# A nanobody against an Abi-like protein from Fusobacteriales

The surface covered by the nanobody lay on an Abi-like protein from Fusobacteriales. It comprised a helix rich in charged residues, a nearby strand and a largely polar loop.

Target sequence: MIMVRDEFLTFKEQVKLFKDRGMIITDEEKAEKVLQFINYYKLKECSLPYFKNGQYIQDITFDEILTRFYENKNLRINLLRLTEKVEISLKTKFSYLIGEKFGAYGYLDFYK

Starting nanobody: EVQLVESGGGLVQAGGSLRLSCVASGISSLSSNMAWYRQPPGNERDWVATIYEVGSDYADSVKGRFTVSRDNAKNTLYLQMNSLEPEDTATYYCWDLKRRIWGQGTLVTVSS

Backbone model:
Amino acid sequence: MIMVRDEFLTFKEQVKLFKDRGMIITDEEKAEKVLQFINYYKLKECSLPYFKNGQYIQDITFDEILTRFYENKNLRINLLRLTEKVEISLKTKFSYLIGEKFGAYGYLDFYK
Amino acid sequence: EVQLVESGGGLVQAGGSLRLSCVASGISSLSSNMAWYRQPPGNERDWVATIYEVGSDYADSVKGRFTVSRDNAKNTLYLQMNSLEPEDTATYYCWDLKRRIWGQGTLVTVSS
Repeated sequence: MIMVRDEFLTFKEQVKLFKDRGMIITDEEKAEKVLQFINYYKLKECSLPYFKNGQYIQDITFDEILTRFYENKNLRINLLRLTEKVEISLKTKFSYLIGEKFGAYGYLDFYK
Repeated sequence: EVQLVESGGGLVQAGGSLRLSCVASGISSLSSNMAWYRQPPGNERDWVATIYEVGSDYADSVKGRFTVSRDNAKNTLYLQMNSLEPEDTATYYCWDLKRRIWGQGTLVTVSS
């Protein structure tokens, strides 16, 4: 659901608004279908670097913004995967060091 | 022969409100895409707001305080300005994006 100054916009109206702002959209029906699955505000956010004084510049297209959206999403997913691998590695090394130094129950000896 | 004429400017105290009007002559209707700009004394014109067939956009400095609207039956573009600040002092112009014509401007002065 999209609110523009407290007004609801249909997916067709969302496409119209991108076009009125100067975005080039060659396949409007495809854009409408995409907007059913991707939040309008998330796409608008990806488009902000190309938006000045109420108009899109540099002949930006809907397909270019969509590509930027997926590039940002893929980067975020890859960062989460890397963070998980680092976390597991640190926990494994910590568990190994505790086990090597204090035996299998060295973690519990800490409270003795 | 197409002319845009702004009106409604004047002197107002800080915190006050003012509504500007822009009417077109020589044509049957305003363009779908219309904008407001303002020129502070001694400065360049700054974008204020743009209205489209569906939706509108605002400069960050006026969001939440200014509202752009139109009345197609009266062929009139409006700018409702609330919570005015001295920094809003400027000559306000309407701009027709399609026809690329400026209005003559209306002066707004906001005193402390």

All structures and outcomes here were computed, with predicted complexes judged at their interface; nothing was measured. Numbering runs sequentially along each chain rather than following an antibody scheme, and every substitution was in the nanobody.

## 1. S56N

Ser56, in CDR2, only grazed the target's Arg5 and Arg21. With S56N, the prediction was essentially unchanged, and the starting sequence remained the working design. Asn56 hydrogen-bonded to Arg5, but the nanobody's Asn33 lost its bond to the backbone of target Asp20, perhaps cancelling the gain.

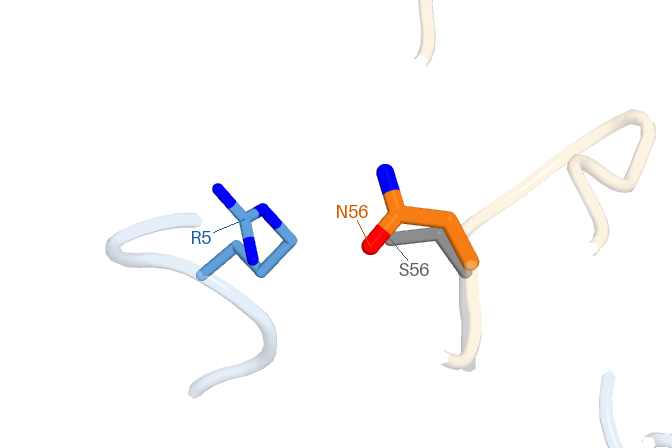
S56N near target Arg5, with the old side chain gray, the new one orange and target residues blue. Here and below, any dashes link polar atoms that lie close in one sampled model; some don't hold up in repeat predictions, and the text doesn't count them.

## 2. Y52A, V54Q, L97F

Tyr52 lay against the target's Leu17, Asp20 and Arg21 and hydrogen-bonded to its Gly54 backbone. Val54 touched target Leu9, and Leu97 in CDR3 touched target Gln55. Replacing all three was strongly disfavored by the calculation. No reliable complex emerged, and although losing the tyrosine ring looked costly, no single substitution could be blamed.

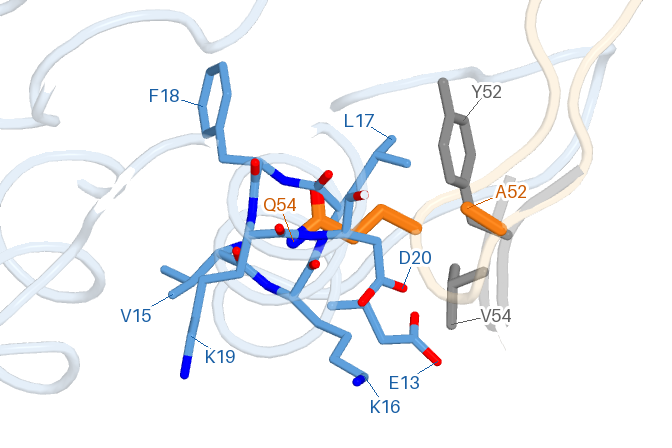
Y52A and V54Q laid onto the earlier pose, near target Lys16, Leu17 and Asp20.

## 3. Y52F, E53K

Y52F removed the hydroxyl from that tyrosine. E53K reversed the charge of Glu53, which formed a salt bridge with target Lys16 but also sat near the like-charged Asp20. This mutant came out far behind in the prediction. Its placement was uncertain; a lost hydrogen bond or repulsion from Lys16 could have been responsible.

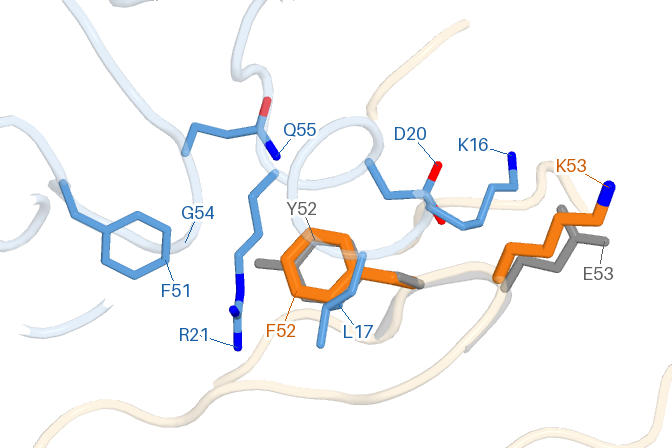
Y52F and E53K laid onto the earlier pose, near target Lys16, Asp20 and Gly54.

## 4. L97F

Here only Leu97, resting against target Gln55, was replaced. The calculation strongly disfavored phenylalanine and could not settle on a binding arrangement. The ring may have been too bulky, and this substitution alone could have accounted for mutant 2.

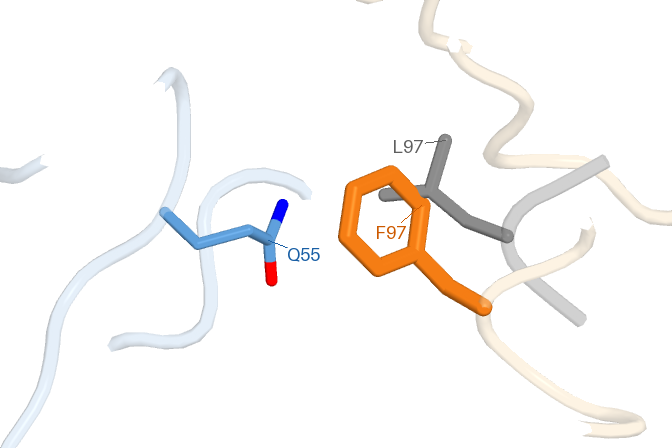
L97F beside target Gln55.

## 5. L97N

The same leucine beside target Gln55 became asparagine. L97N came out ahead in the prediction and became the working design. Asn97 hydrogen-bonded to Gln55, as did the nanobody's Asn33, while its Thr50 bonded to the backbone of target Asn53. Some packing elsewhere was lost, but an amide probably suited this polar loop better than a hydrocarbon.

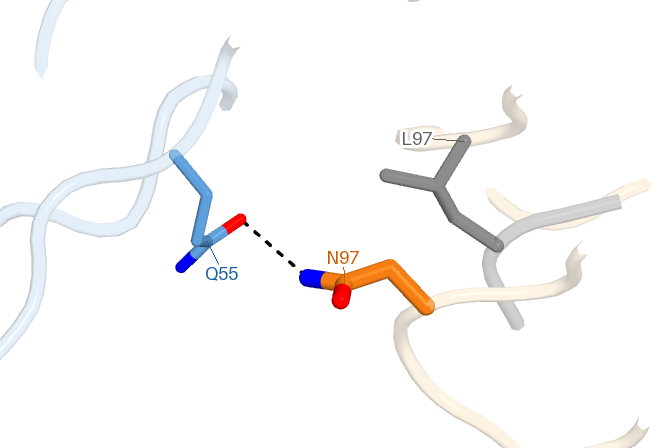
L97N beside target Gln55.

## 6. T50Q, Y52E

Thr50 held the backbone of target Asn53 and touched target Gly54, while Tyr52 covered the target's Asp20, Arg21 and Gly54. The double mutant fell far behind in the prediction. There was no trustworthy structure to inspect, though trading a ring for a negative charge near Asp20 was a plausible cause.

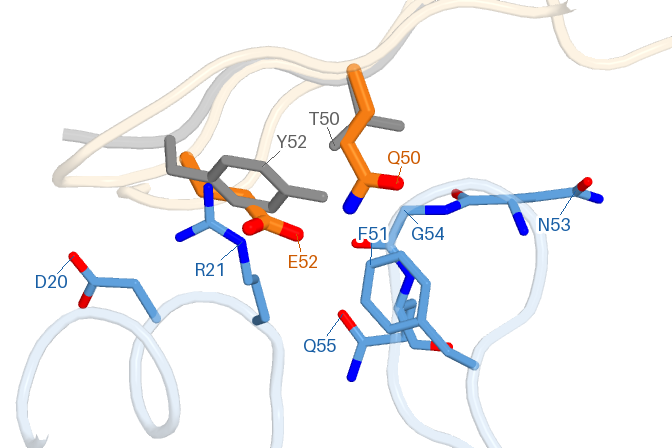
T50Q and Y52E laid onto the earlier pose, near target Asp20, Arg21, Asn53 and Gly54.

## 7. E53D, D57E

Two acidic residues exchanged lengths: Glu53, paired with target Lys16, and Asp57, lying against target Phe51. The calculation favored the pair, and both were carried forward. Asp53 kept the salt bridge and also packed against Lys16, though it remained near Asp20. The longer Glu57 touched target Gly54 as well as Phe51. Either could have improved the fit.

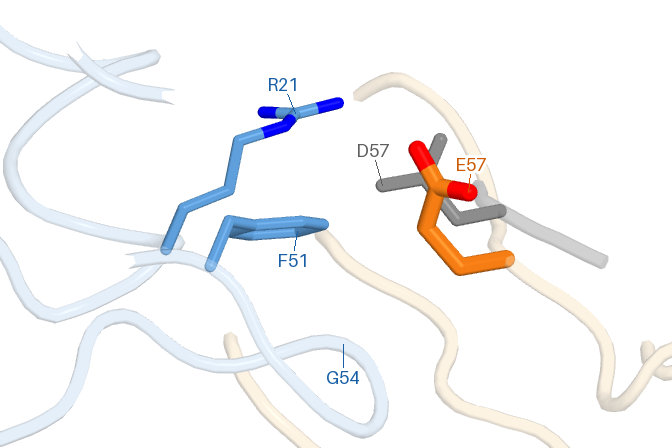
D57E near target Arg21, Phe51 and Gly54.

## 8. N33S, K98Y

Asn33, in CDR1, hydrogen-bonded to the target's Gln55 and Asp20 backbone, whereas Lys98 merely brushed Asp20. Together, N33S and K98Y were disfavored by the calculation. Tyr98 bonded to the backbone of target Lys19 and Asp20, but Ser33 retained only the Gln55 bond. Losing asparagine's link between helix and loop may have outweighed the additions.

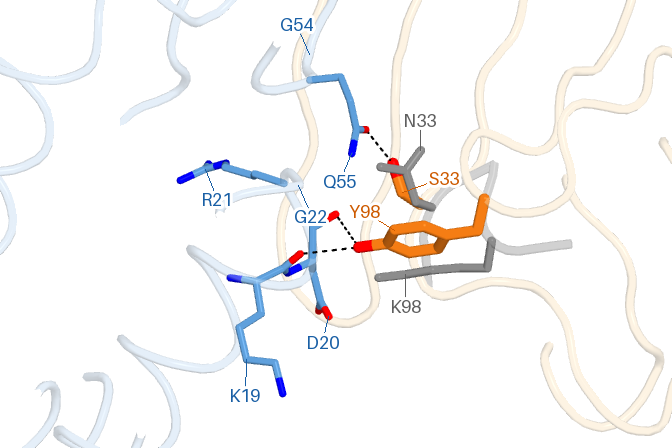
N33S and K98Y near target Lys19, Asp20 and Gln55.

## 9. S28T, D53F, K98Y

Ser28 had no lasting target contact, Asp53 sat between an attractive Lys16 and a repulsive Asp20 on the target, and Lys98 skimmed Asp20. This mutant came out ahead in the prediction and became the working design.

Phe53 spread over the target's Glu13, Lys16, Leu17 and Asp20, and its backbone hydrogen-bonded to Asp20. Tyr98 also bonded to Asp20, Glu57 formed a salt bridge with target Arg21, and Thr28 stayed clear. Even charged side chains have hydrocarbon stems that a ring can cover, which may have helped, although the substitutions were not separated here.

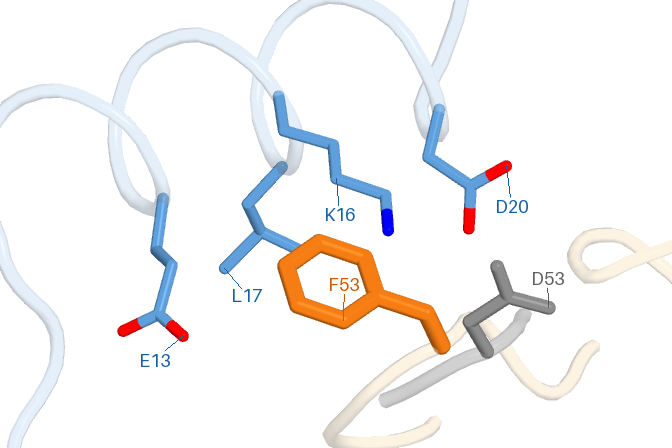
D53F against target Glu13, Lys16, Leu17 and Asp20.

## 10. F53E

Phe53, lying along the target helix, reverted to the original glutamate. The calculation disfavored this by a wide margin. The salt bridge to target Lys16 returned, but so did the like-charge approach to Asp20, and the nanobody's Ser32 and Tyr98 lost their bonds to that residue. Broad packing with no charge conflict seemed worth more than the ion pair.

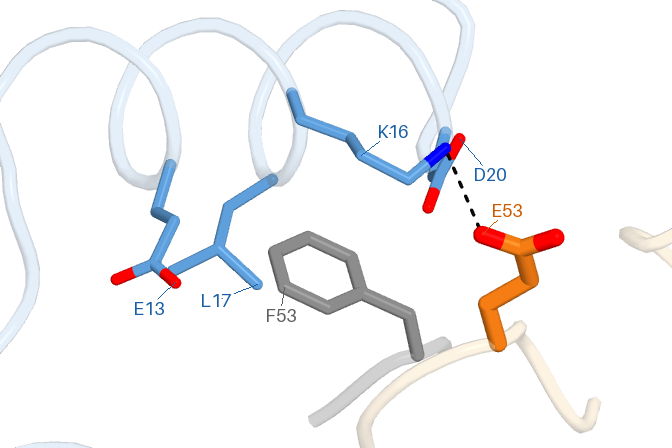
F53E near target Glu13, Lys16, Leu17 and Asp20.

## 11. F53Y, V54I, G55A

Three neighbors each grew slightly: Phe53 on the helix, Val54 against the target's Glu7, Leu9 and Leu17, and Gly55, which grazed target Arg5. The mutant came out far behind in the prediction. Ala55 reached Leu17, but Tyr53 kept only Lys16, Ile54 kept only Leu9, and Tyr98 released Asp20. The added bulk may have unseated CDR2.

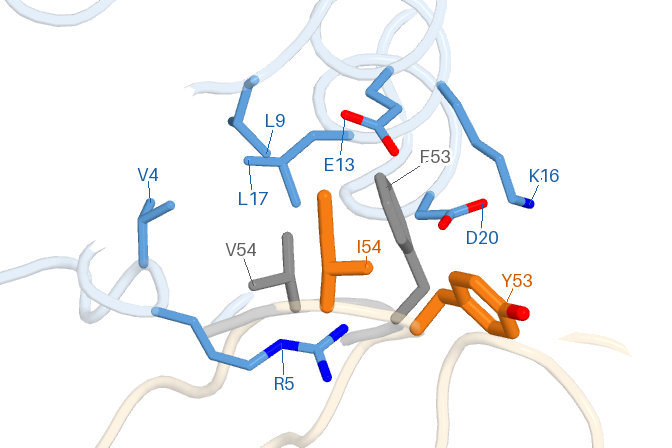
F53Y and V54I near target Leu9, Lys16 and Leu17.

## 12. F53H, N97D, Y98N

These substitutions changed Phe53 on the helix, Asn97 bonded to target Gln55, and Tyr98 bonded to target Asp20. The combination was heavily disfavored by the calculation. With no dependable model of the complex, the effects of disturbing each site could not be untangled.

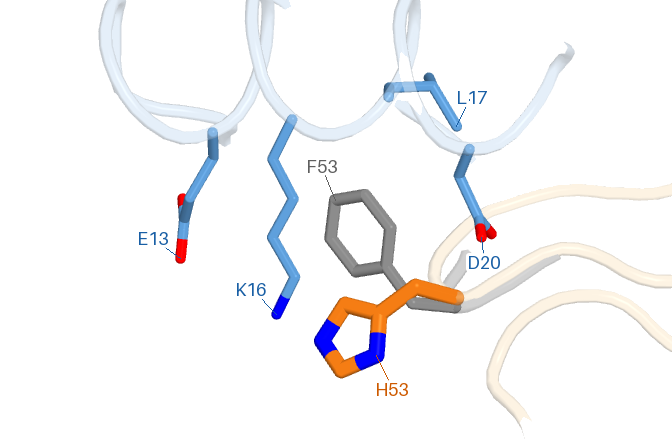
F53H laid onto the earlier pose, near target Glu13, Lys16, Leu17 and Asp20.

## 13. R100K

Arg100, in CDR3, made no persistent contact with the target. R100K came out about level in the prediction and was not kept. Lysine preserved the charge and likewise stayed off the target, so little had apparently changed.

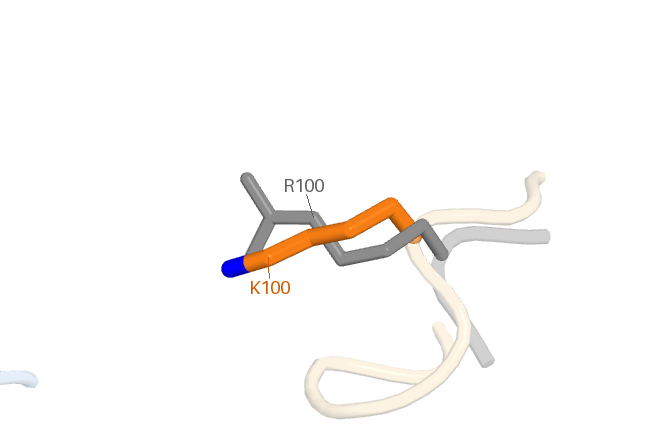
R100K, with no target residue close enough to be drawn.

## 14. S56T

Ser56 had no steady partner on the target in the working design. The calculation was indifferent to S56T, so serine stayed. Threonine only brushed target Arg5, and as with asparagine earlier, the position seemed to matter little.

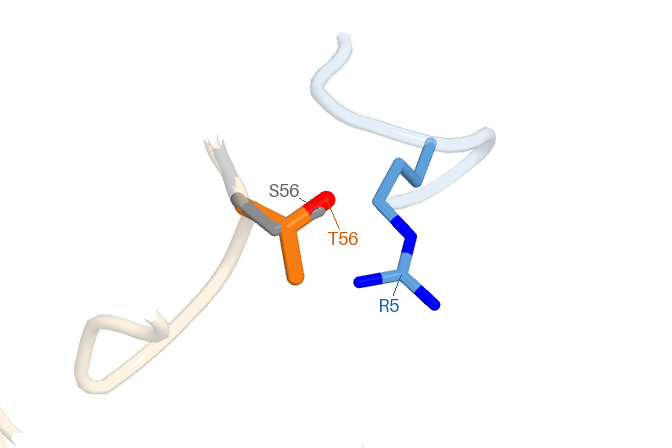
S56T near target Arg5.

## 15. E57D, N97G

Glu57 paired with target Arg21 and leaned on Phe51, while Asn97 bonded to target Gln55. Shortening both left the mutant behind in the prediction. Asp57 preserved glutamate's contacts, but Gly97 made none that lasted, so the missing amide was the likelier cause.

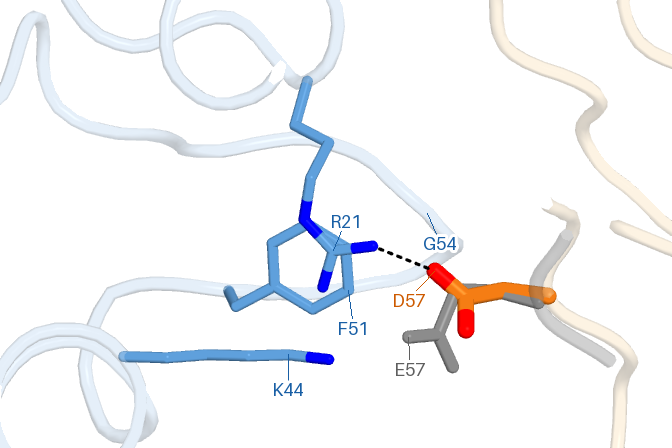
E57D near target Arg21, Lys44, Phe51 and Gly54.

## 16. F53E, E57D, Y98K

This mutant restored the starting residues in place of Phe53 on the helix, Glu57 at target Arg21 and Tyr98 at target Asp20. It was sharply disfavored by the calculation. All three replacements made only glancing contacts, and the nanobody's Val54 left target Leu9. F53E had been very costly alone and could have explained much of this.

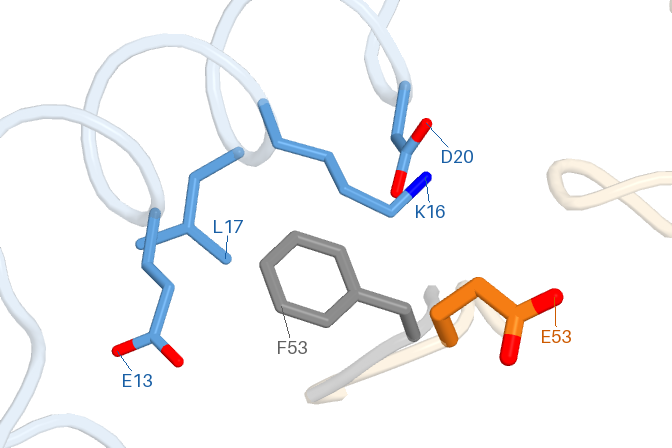
F53E near target Glu13, Lys16, Leu17 and Asp20.

## 17. F53N, V54I, G55A

Phe53, on the helix, became asparagine, while Val54 near target Leu9 and Gly55 near target Arg5 were enlarged again. The prediction put this mutant far behind. The new Asn53 and Ala55 only skimmed the target, Ile54 touched just Leu9, and Tyr98 lost its bond to Asp20. Since mutant 11 shared V54I and G55A, that pair was as much a suspect as the missing ring.

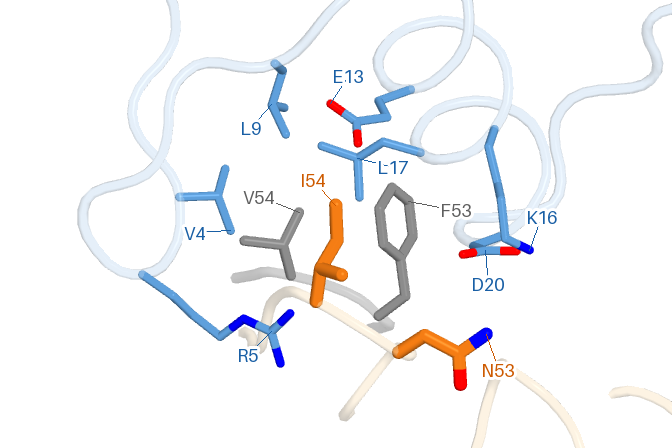
F53N and V54I near target Arg5, Leu9, Lys16 and Asp20.

## 18. S32K, F53I, E57Q

Ser32 hydrogen-bonded to target Asp20, Phe53 covered the adjoining helix surface, and Glu57 paired with target Arg21. The calculation strongly disfavored replacing all three. The nanobody could not be placed with confidence, so no contacts explained the result.

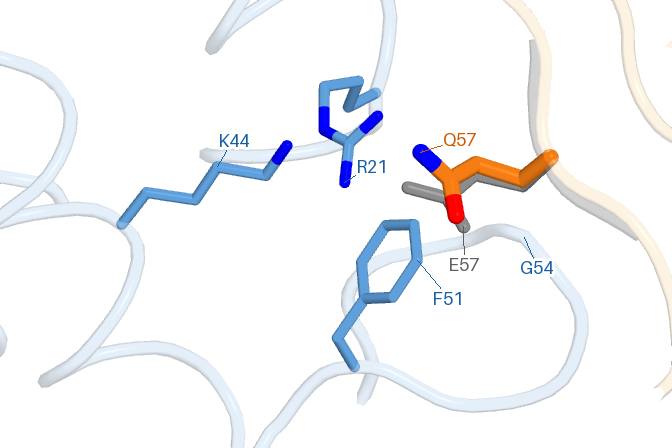
E57Q laid onto the earlier pose, near target Arg21, Lys44, Phe51 and Gly54.

## 19. E57Q

This substitution alone neutralized Glu57, which met the target's Arg21 and Phe51. It came out behind in the prediction. Gln57 still lay against Phe51 but formed no salt bridge, and because the two side chains are similar in size, the charge was probably what mattered.

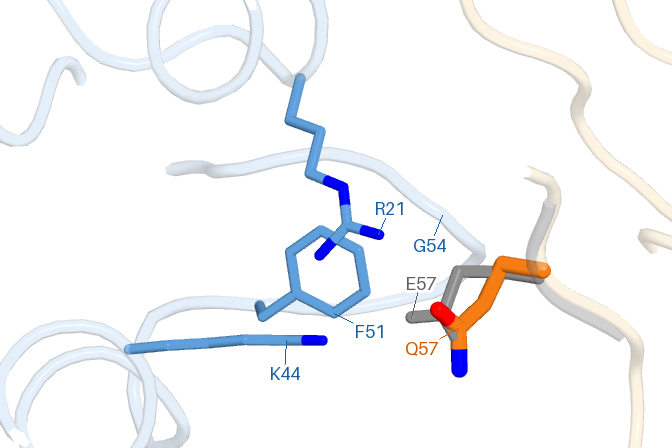
E57Q near target Arg21, Lys44, Phe51 and Gly54.

## What this target wants from a binder

The best design overall was mutant 9, which differed from the start by S28T, E53F, D57E, L97N and K98Y. It came out far ahead of the start in the prediction, with a confidently modelled interface.

Final nanobody: EVQLVESGGGLVQAGGSLRLSCVASGITSLSSNMAWYRQPPGNERDWVATIYFVGSEYADSVKGRFTVSRDNAKNTLYLQMNSLEPEDTATYYCWDNYRRIWGQGTLVTVSS

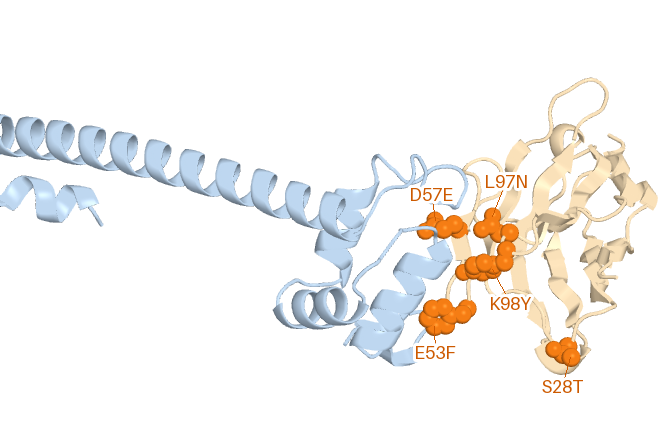
The whole final complex, with the target pale blue, the nanobody pale orange and side chains that differ from the start as orange spheres.

The predictions favored phenylalanine at nanobody position 53 to cover the target helix, a negative charge at 57 facing target Arg21, and a small amide at 97 for target Gln55. In the final model, the nanobody's Ser32, Asn33 and Tyr98 hydrogen-bonded to target Asp20, its Trp47 and Tyr52 held the target loop, and its Val54 covered target Leu9 and Leu17. These supporting residues were never tested singly, so their individual importance remained uncertain.

The calculations argued against glutamate at nanobody position 53, a neutral amide at 57 and phenylalanine at 97. Less directly, they discouraged replacing Tyr52 or enlarging positions 54 and 55 together. Conservative substitutions at 56 and 100 made little predicted difference.